# A minibinder against a MaoC-like domain

Our target is a MaoC-like domain-containing protein from Bacillales.

Target sequence: MKYHEIMIDEKFKSASYTVTKEEIMEFASQFDPQYMHIDEEKAKQSMFKGIIASGLHTLCISFKLWTDMNILGEDIIAGTGVNNLKFTKPVYPEDTLYVTAEVIKKTDKTKSGEVTLLLTSYNYDDIQVLQAEISALVSK

Starting binder: GLTPEEREQLESMMREMARELRRARERGESLSVKRKEDGSYEADSPAARALADMMAFMASLLARS

In silico complex, binder last:
């Protein structure tokens, strides 16, 4: 979608993604080797009562789900920001995630426009697990 | 693709970003990254700096011809 085709309050909903325990542990073994992500016995004894996904892994899944919707497509020029990124609830093995993206701001520039979307990730109980304001320059 | 050096740098940046995001979550901190007009990224915390560095790295890969 080009800048002028995108409307304030427009909302998009992704397909779903189910994250497995094996994925969580493999990702964390490479990038975030904390006990709550890789050591089942210690994770069970923790406040989480089991393995949880790394926050970075949740962020990566969220961006994948957003990117897969291909809303901006080839009209994206560049990512311009991520603001107020928050992780609000843990992600557990076999959780099914989806995202919504809502257009909250548009800023006209001479040759392009900047679009800001509120990206929210939910589990299958519709509980928010992540939220951020993402922005990009978009072709006119 | 990525050269071996670029892959190693990406993996190192992923590990640092995971660490800093965890610390920000434990402190209840939100984070913000904004691209300035000169193309550099402004960041408001160590976690935001790690994300900004990743965004800059990815942008440099896309600029290769």
């Amino acid at each position: 979608m080009k800048y002028h085709e995108i409307m304030i309050d427009e909302k998009f909903k992704s397909a779903s993604y189910t994250v497995t325990k094996e994925e969580i542990m493999e990702f964390a073994s490479q990038f975030d080797p904390q006990y709550m992500h890789i050591d089942e016995e210690k994770a069970k004894q923790s406040m989480f009562k089991g393995i949880i996904a790394s926050g970075l892994h949740t962020l990566c899944i969220s961006f994948k789900l957003w990117t897969d919707m291909n809303i901006l497509g080839e009209d994206i020029i560049a990512g311009t920001g991520v603001n107020n990124l928050k992780f609000t609830k843990p992600v557990y093995p076999e959780d099914t995630l989806y995202v919504t993206a809502e257009v909250i701001k548009k800023t006209d520039k001479t040759k392009s426009g900047e679009v800001t979307l509120l990206l929210t990730s939910y589990n299958y109980d519709d509980i928010q697990v992540l939220q951020a304001e993402i922005s990009a320059l978009v072709s006119k | 693709g990525l050269t071996p050096e670029e892959r190693e740098q990406l993996e190192s940046m992923m590990r640092e970003m995971a660490r800093e995001l965890r610390r920000a979550r434990e402190r209840g901190e939100s984070l913000s990254v904004k691209r300035k007009e000169d193309g550099s990224y402004e960041a408001d915390s160590p976690a935001a700096r790690a994300l900004a560095d990743m965004m800059a790295f990815m942008a440099s890969l896309l600029a290769r011809s």

Every structure and every effect on binding described here is computed, not measured in a laboratory.

## The binder's strand and its surroundings

Round 1 tries R35Q. This arginine sits on the binder's strand, where it lies against the target's T80 and shares a backbone hydrogen bond with it. Predicted affinity hardly moves, and the starting design remains our template, the best design so far. Glutamine keeps both interactions, which suggests that the positive charge is dispensable.

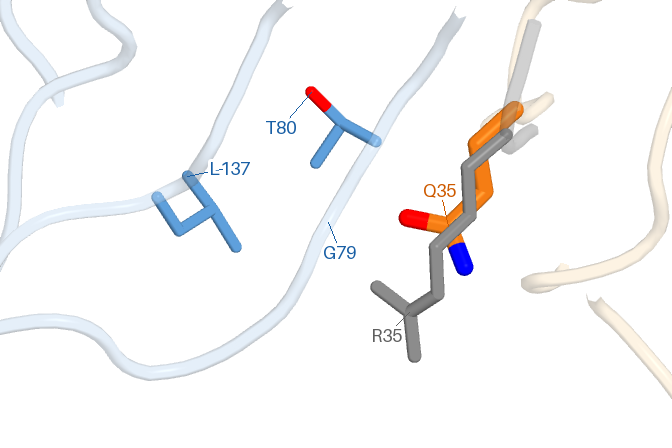
R35Q near target G79 and T80, with the old side chain in gray, the new one in orange and target residues in blue. Here and below, any dashes link polar atoms that lie close in one sampled model; the discussion ignores those that don't recur across predictions.

Round 2 is L21W/R35Y. L21, on the binder's first helix, rests against the target's L56 and F87, while R35 pairs with T80. Computed binding goes down sharply, and the binder can no longer be placed reliably. Tryptophan may be too large for the leucine's space, but we cannot separate its effect from the tyrosine's.

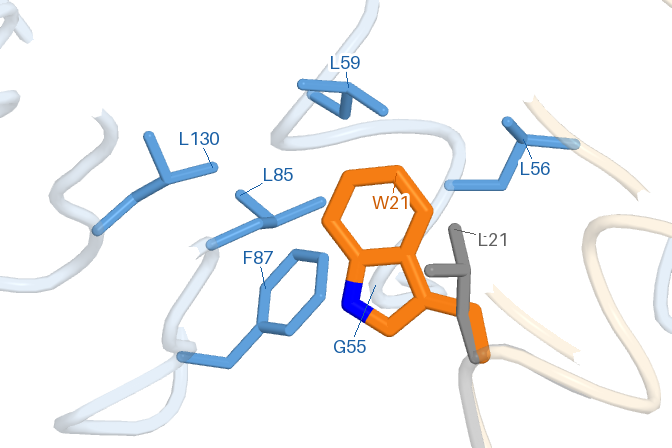
L21W, overlaid on the earlier design's pose, near target L56, L59 and F87.

In round 3 we have K34Q, at a strand lysine that only grazes the target's T80 and G81. This change is predicted to improve binding greatly, and it enters the template. The glutamine hydrogen-bonds to the backbone of T80 and to the target's N83. An amide can both donate and accept hydrogen bonds, whereas lysine's tip only donates, so it probably suits this polar site better.

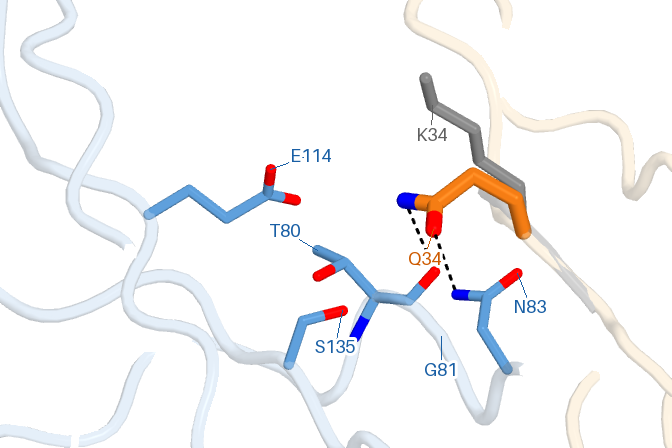
K34Q beside target T80, G81 and N83.

## The first helix near the target's F87

Round 4 combines R25E/R35L. The binder's R25 reaches from the first helix to the target's F87 and P90, and R35 still lies against T80. Predicted affinity falls. L35 preserves the arginine's contacts, while E25 keeps F87 but loses P90. The shorter reach at position 25 is a plausible cause, though the pair does not isolate it.

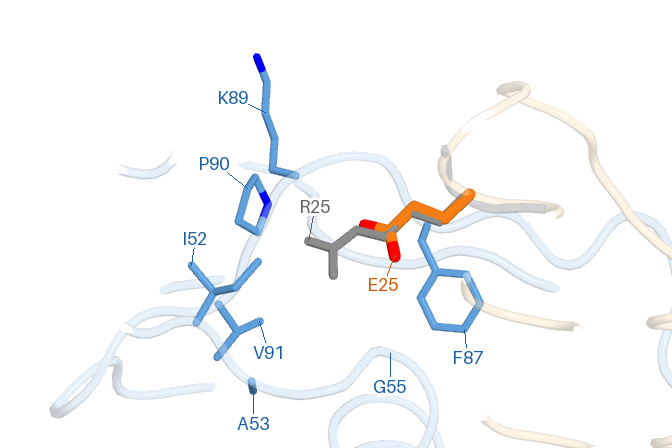
R25E near target F87 and P90.

Round 5, R25E/E37D, couples the same helix change with one in a binder loop, where E37 brushes the target's K109. The variant is a poorer predicted binder. D37 forms a salt bridge with K109, but E25 again misses P90. Whatever the new charge pair contributes, it apparently cannot carry the combination.

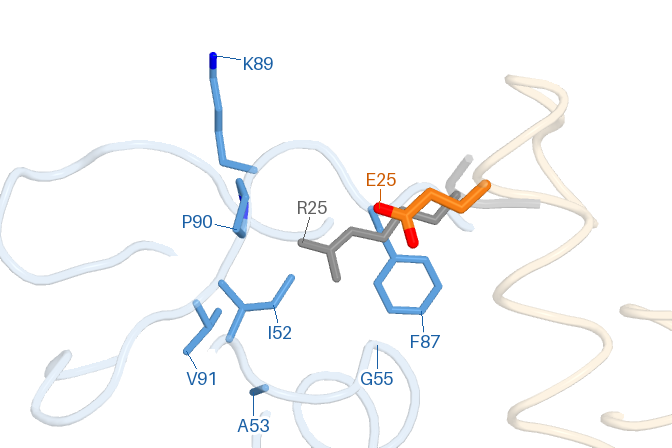
R25E with target I52, F87 and P90.

For round 6, take R25E/L51M. R25 spans the target's F87 and P90, and L51, on the binder's second helix, leans on the target's V82. Computed binding goes down, so the template stays. Methionine maintains the V82 contact, and P90 is lost once more. R25E is the common thread in these setbacks, making it the likely culprit on this template.

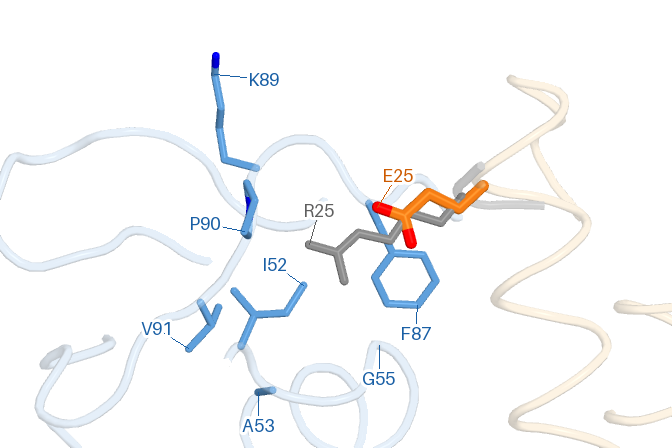
R25E alongside target A53, F87 and P90.

## The loop before the strand and the flanking helices

Round 7 brings S30Y/L51K. The binder's S30, in the loop leading into its strand, touches the target's N84 and K86, while L51 meets V82. The pair is predicted to impair binding severely, and no dependable arrangement of the complex emerges. A charge against hydrophobic V82 could be costly, and so could a large ring in place of a small serine.

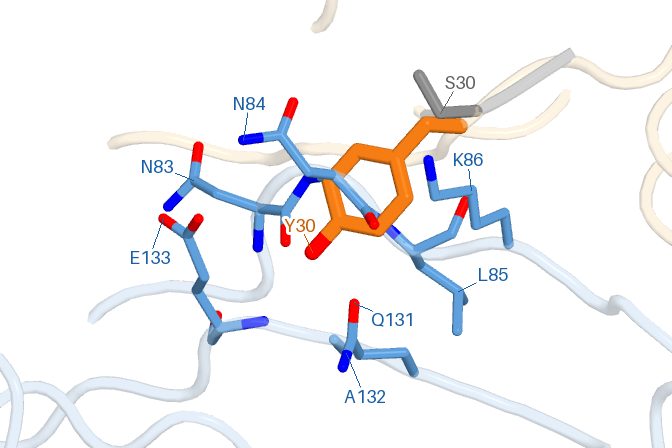
S30Y, overlaid on the earlier design's pose, near target N84, L85 and K86.

Round 8 tests A18Y/S30T. A18, on the binder's first helix, nestles against the target's D32 and L56, and S30 lies by N84 and K86. Predicted affinity falls steeply, leaving the binder's position uncertain. Where an alanine already reaches the target, there may be little room for tyrosine. Threonine's extra branch could also play a part.

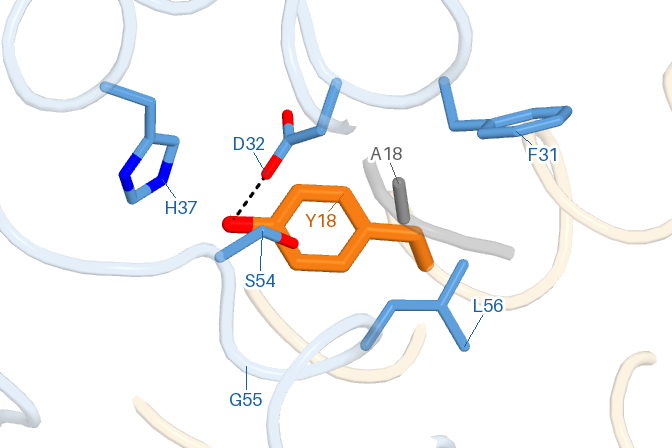
A18Y near target F31, D32 and L56.

Round 9 takes R35L alone, at the strand position paired with the target's T80. Computed binding is essentially unchanged, and we keep the arginine. Leucine holds the backbone hydrogen bond and the T80 contact, although the binder's E11 slips away from the target's F31. As with glutamine, the backbone seems to matter most here, which strengthens the case against R25E in round 4.

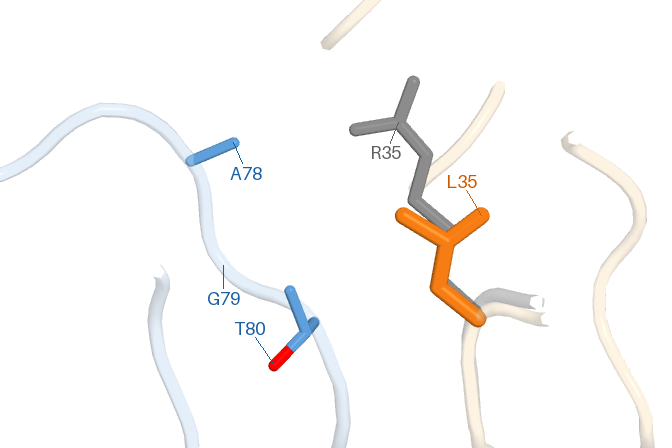
R35L beside target A78, G79 and T80.

Round 10 is A24I/L51M. A24, on the binder's first helix, makes no lasting contact with the target, while L51 touches V82. This is a better predicted binder, and both changes join the template. I24 just reaches the target's L85, M51 stays against V82, and the binder's Q34 gains a hydrogen bond to the target's E114. The larger hydrophobic side chains may settle the binder more snugly, but neither can take the credit alone.

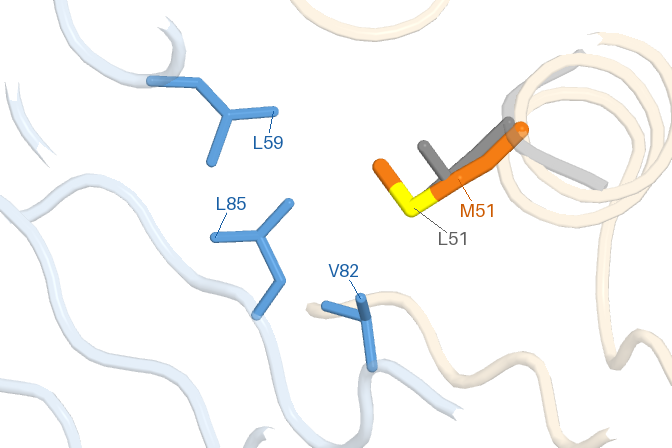
L51M near target L59, V82 and L85.

Round 11 alters neighbours in the binder's loop, E29S/S30Y. The glutamate skims the target's L85 and K86, and the serine now rests on N84. Computed binding goes down a long way, with no trustworthy placement of the binder. Tyrosine at position 30 also featured in round 7, so crowding is a reasonable suspicion, although losing a negative charge near K86 might matter too.

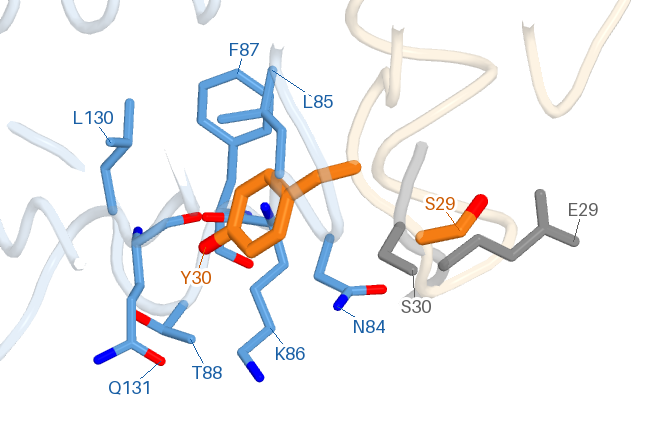
E29S/S30Y, overlaid on the earlier design's pose, near target N84, L85 and K86.

## The target's F31 and the paired strands

Round 12 makes the single change E11D, shortening a residue on the binder's first helix that lies against the target's F31. Predicted affinity holds roughly level, and the change is not kept. Aspartate only just reaches F31, and the binder's M14 loses touch with the target's F27. These contacts appear to tolerate some loosening.

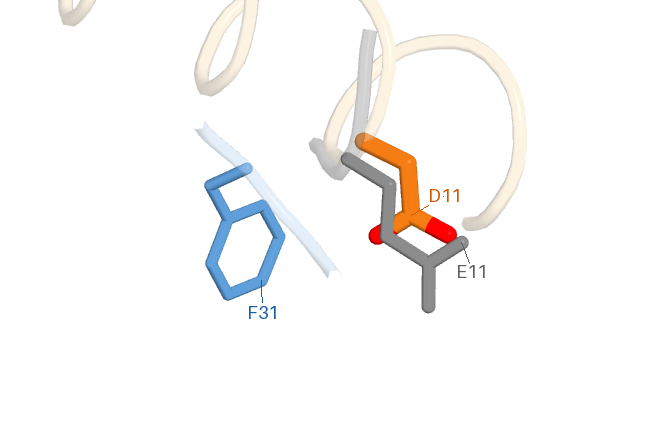
E11D beside target F31.

Round 13 turns to the binder's strand with V33A/Q34K. V33 meets the target's V82 through both its side chain and backbone hydrogen bonding, while Q34 bonds to the T80 backbone, N83 and E114. The variant is a far poorer predicted binder, and its docking is unresolved. Restoring lysine presumably undoes the gain of round 3. Alanine may add to the damage, since it offers less hydrophobic surface and favors strands less than valine does.

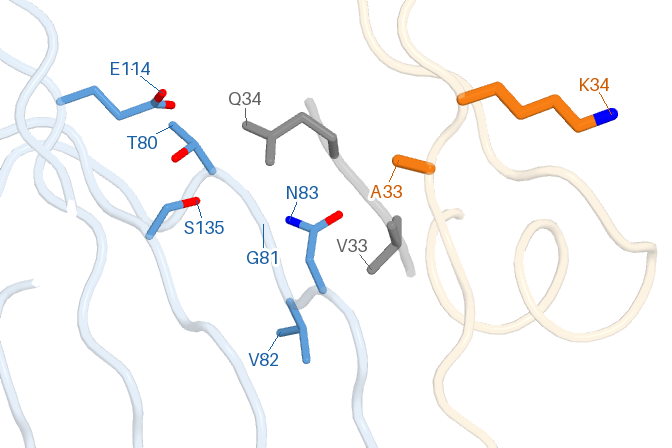
V33A/Q34K, overlaid on the earlier design's pose, near target T80, V82, N83 and E114.

In round 14, the changes are I24N/E29W. The binder's I24 lightly touches the target's L85, and its E29 skims L85 and K86. Predicted affinity falls substantially. Neither new residue holds a contact with the target, and the bond from the binder's Q34 to E114 disappears. A polar residue at 24 or a bulky one at 29 may disturb how the strand is presented, though such light contacts alone hardly explain so large a drop.

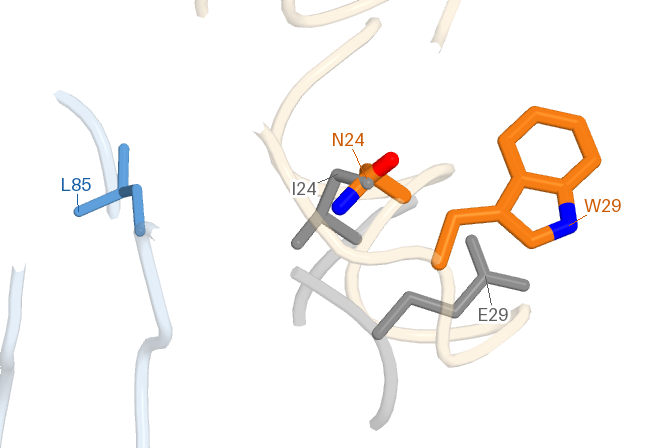
I24N/E29W near target L85.

## Across the helices and loops

Round 15 pairs E11D/L62K. E11 lies against the target's F31, while L62, on the binder's second helix, has no persistent target contact. Together they are predicted to improve binding, and both go into the template. D11 keeps the F31 contact, and K62 brushes the target's I77. Because E11D alone made little difference, the lysine is the likelier contributor, perhaps in concert with it. Its faint contact does not tell us why.

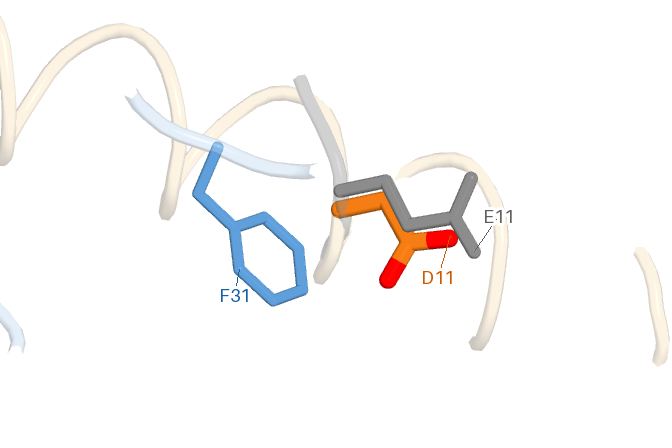
E11D with target F31.

Round 16 is M17L/R25E, both on the binder's first helix. M17 rests on the target's L56, and in this template R25 touches F87 but not P90. Computed binding stays about where it was, so the template stands. L17 and E25 keep their respective partners, while the binder's M51 loses V82. Glutamate may cost less here than before because there is no P90 contact left to give up.

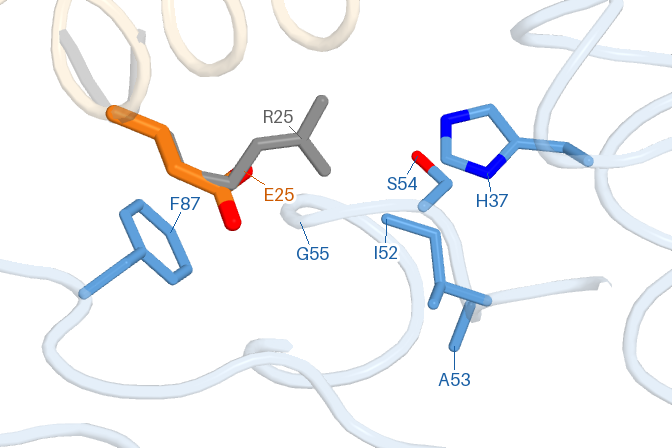
R25E near target I52, A53 and F87.

Round 17 tries L2M, in the loop at the binder's N-terminus, where leucine makes no sustained contact with the target. Predicted affinity is much the same, and leucine stays. Methionine finds no partner either, as we might expect for a similar side chain away from the interface.

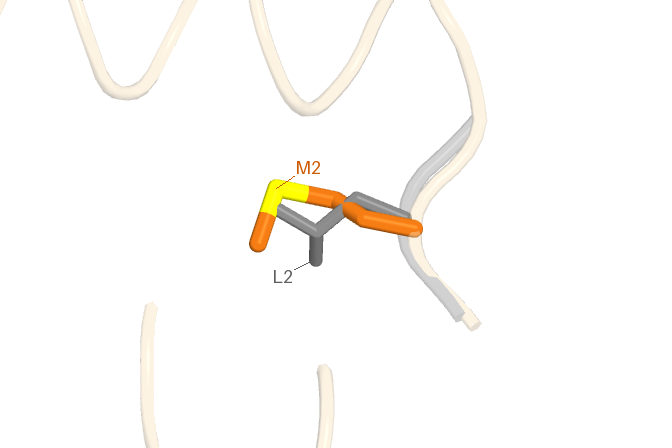
L2M, with no target residue close enough to be drawn.

Round 18 combines L31E/E37D. The binder's L31 forms backbone hydrogen bonds with the target's N84 and L85, and its side chain rests on L85. E37 by now makes a salt bridge with K109. The pair is predicted to impair binding heavily, and the complex has no well-defined geometry. Since aspartate reached K109 in round 5, the likelier problem is a charged residue at 31 facing hydrophobic L85, though that change is not tested alone.

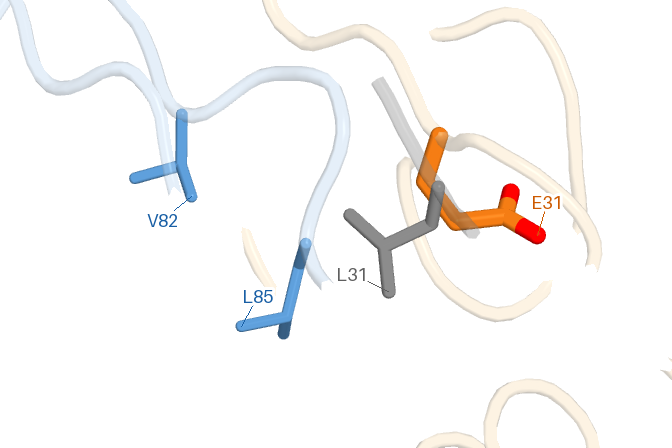
L31E near target V82 and L85.

Round 19 isolates M17L, at the binder helix position that leans on the target's L56. Computed binding shows no real shift, and methionine is retained. Leucine keeps the L56 contact, while the binder's M55 picks up the target's G81 and its M51 lets go of V82. Either hydrophobic residue seems adequate at position 17.

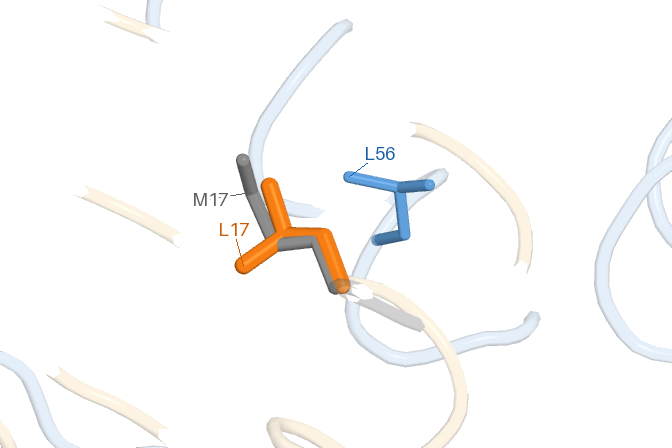
M17L beside target L56.

## What the target asks of a binder

The best design is the template from round 15, carrying E11D/A24I/K34Q/L51M/L62K. It is a far better predicted binder than the starting design, and its interface is modelled with confidence.

Final binder: GLTPEEREQLDSMMREMARELRRIRERGESLSVQRKEDGSYEADSPAARAMADMMAFMASLKARS

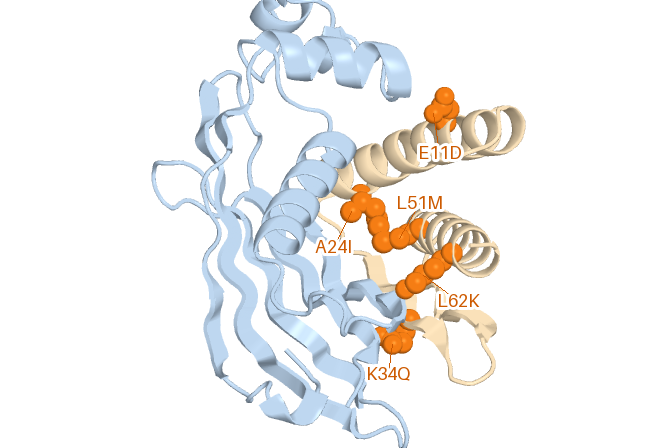
The whole final complex, with the target in pale blue, the binder in pale orange and side chains that differ from the start as orange spheres.

The predictions favor a binder strand, residues 31 to 35, paired with the target's backbone between T80 and L85. Keep hydrophobic L31 and V33 against L85 and V82. Glutamine at 34 gives the clearest single gain and, in the best design, bonds to T80, N83 and E114. Position 35 accepts arginine, glutamine or leucine, and the binder's E37 supplies a charge partner for K109.

Along the binder's first helix, the favored arrangement covers the target's F27, F31, L56 and F87 with M14, methionine or leucine at 17, a small A18 and L21. Arginine is the safer choice at 25. Hydrophobic I24 and M51 are favored as a pair, as are D11 and K62.

The predictions argue against lysine at 34, charges at 31 or 51, a polar residue at 24, alanine at 33 and large aromatics at 18, 21, 29 or 30. Apart from position 34, those warnings come from paired changes, so treat each as a suspicion about one residue drawn from a large predicted loss for the combination.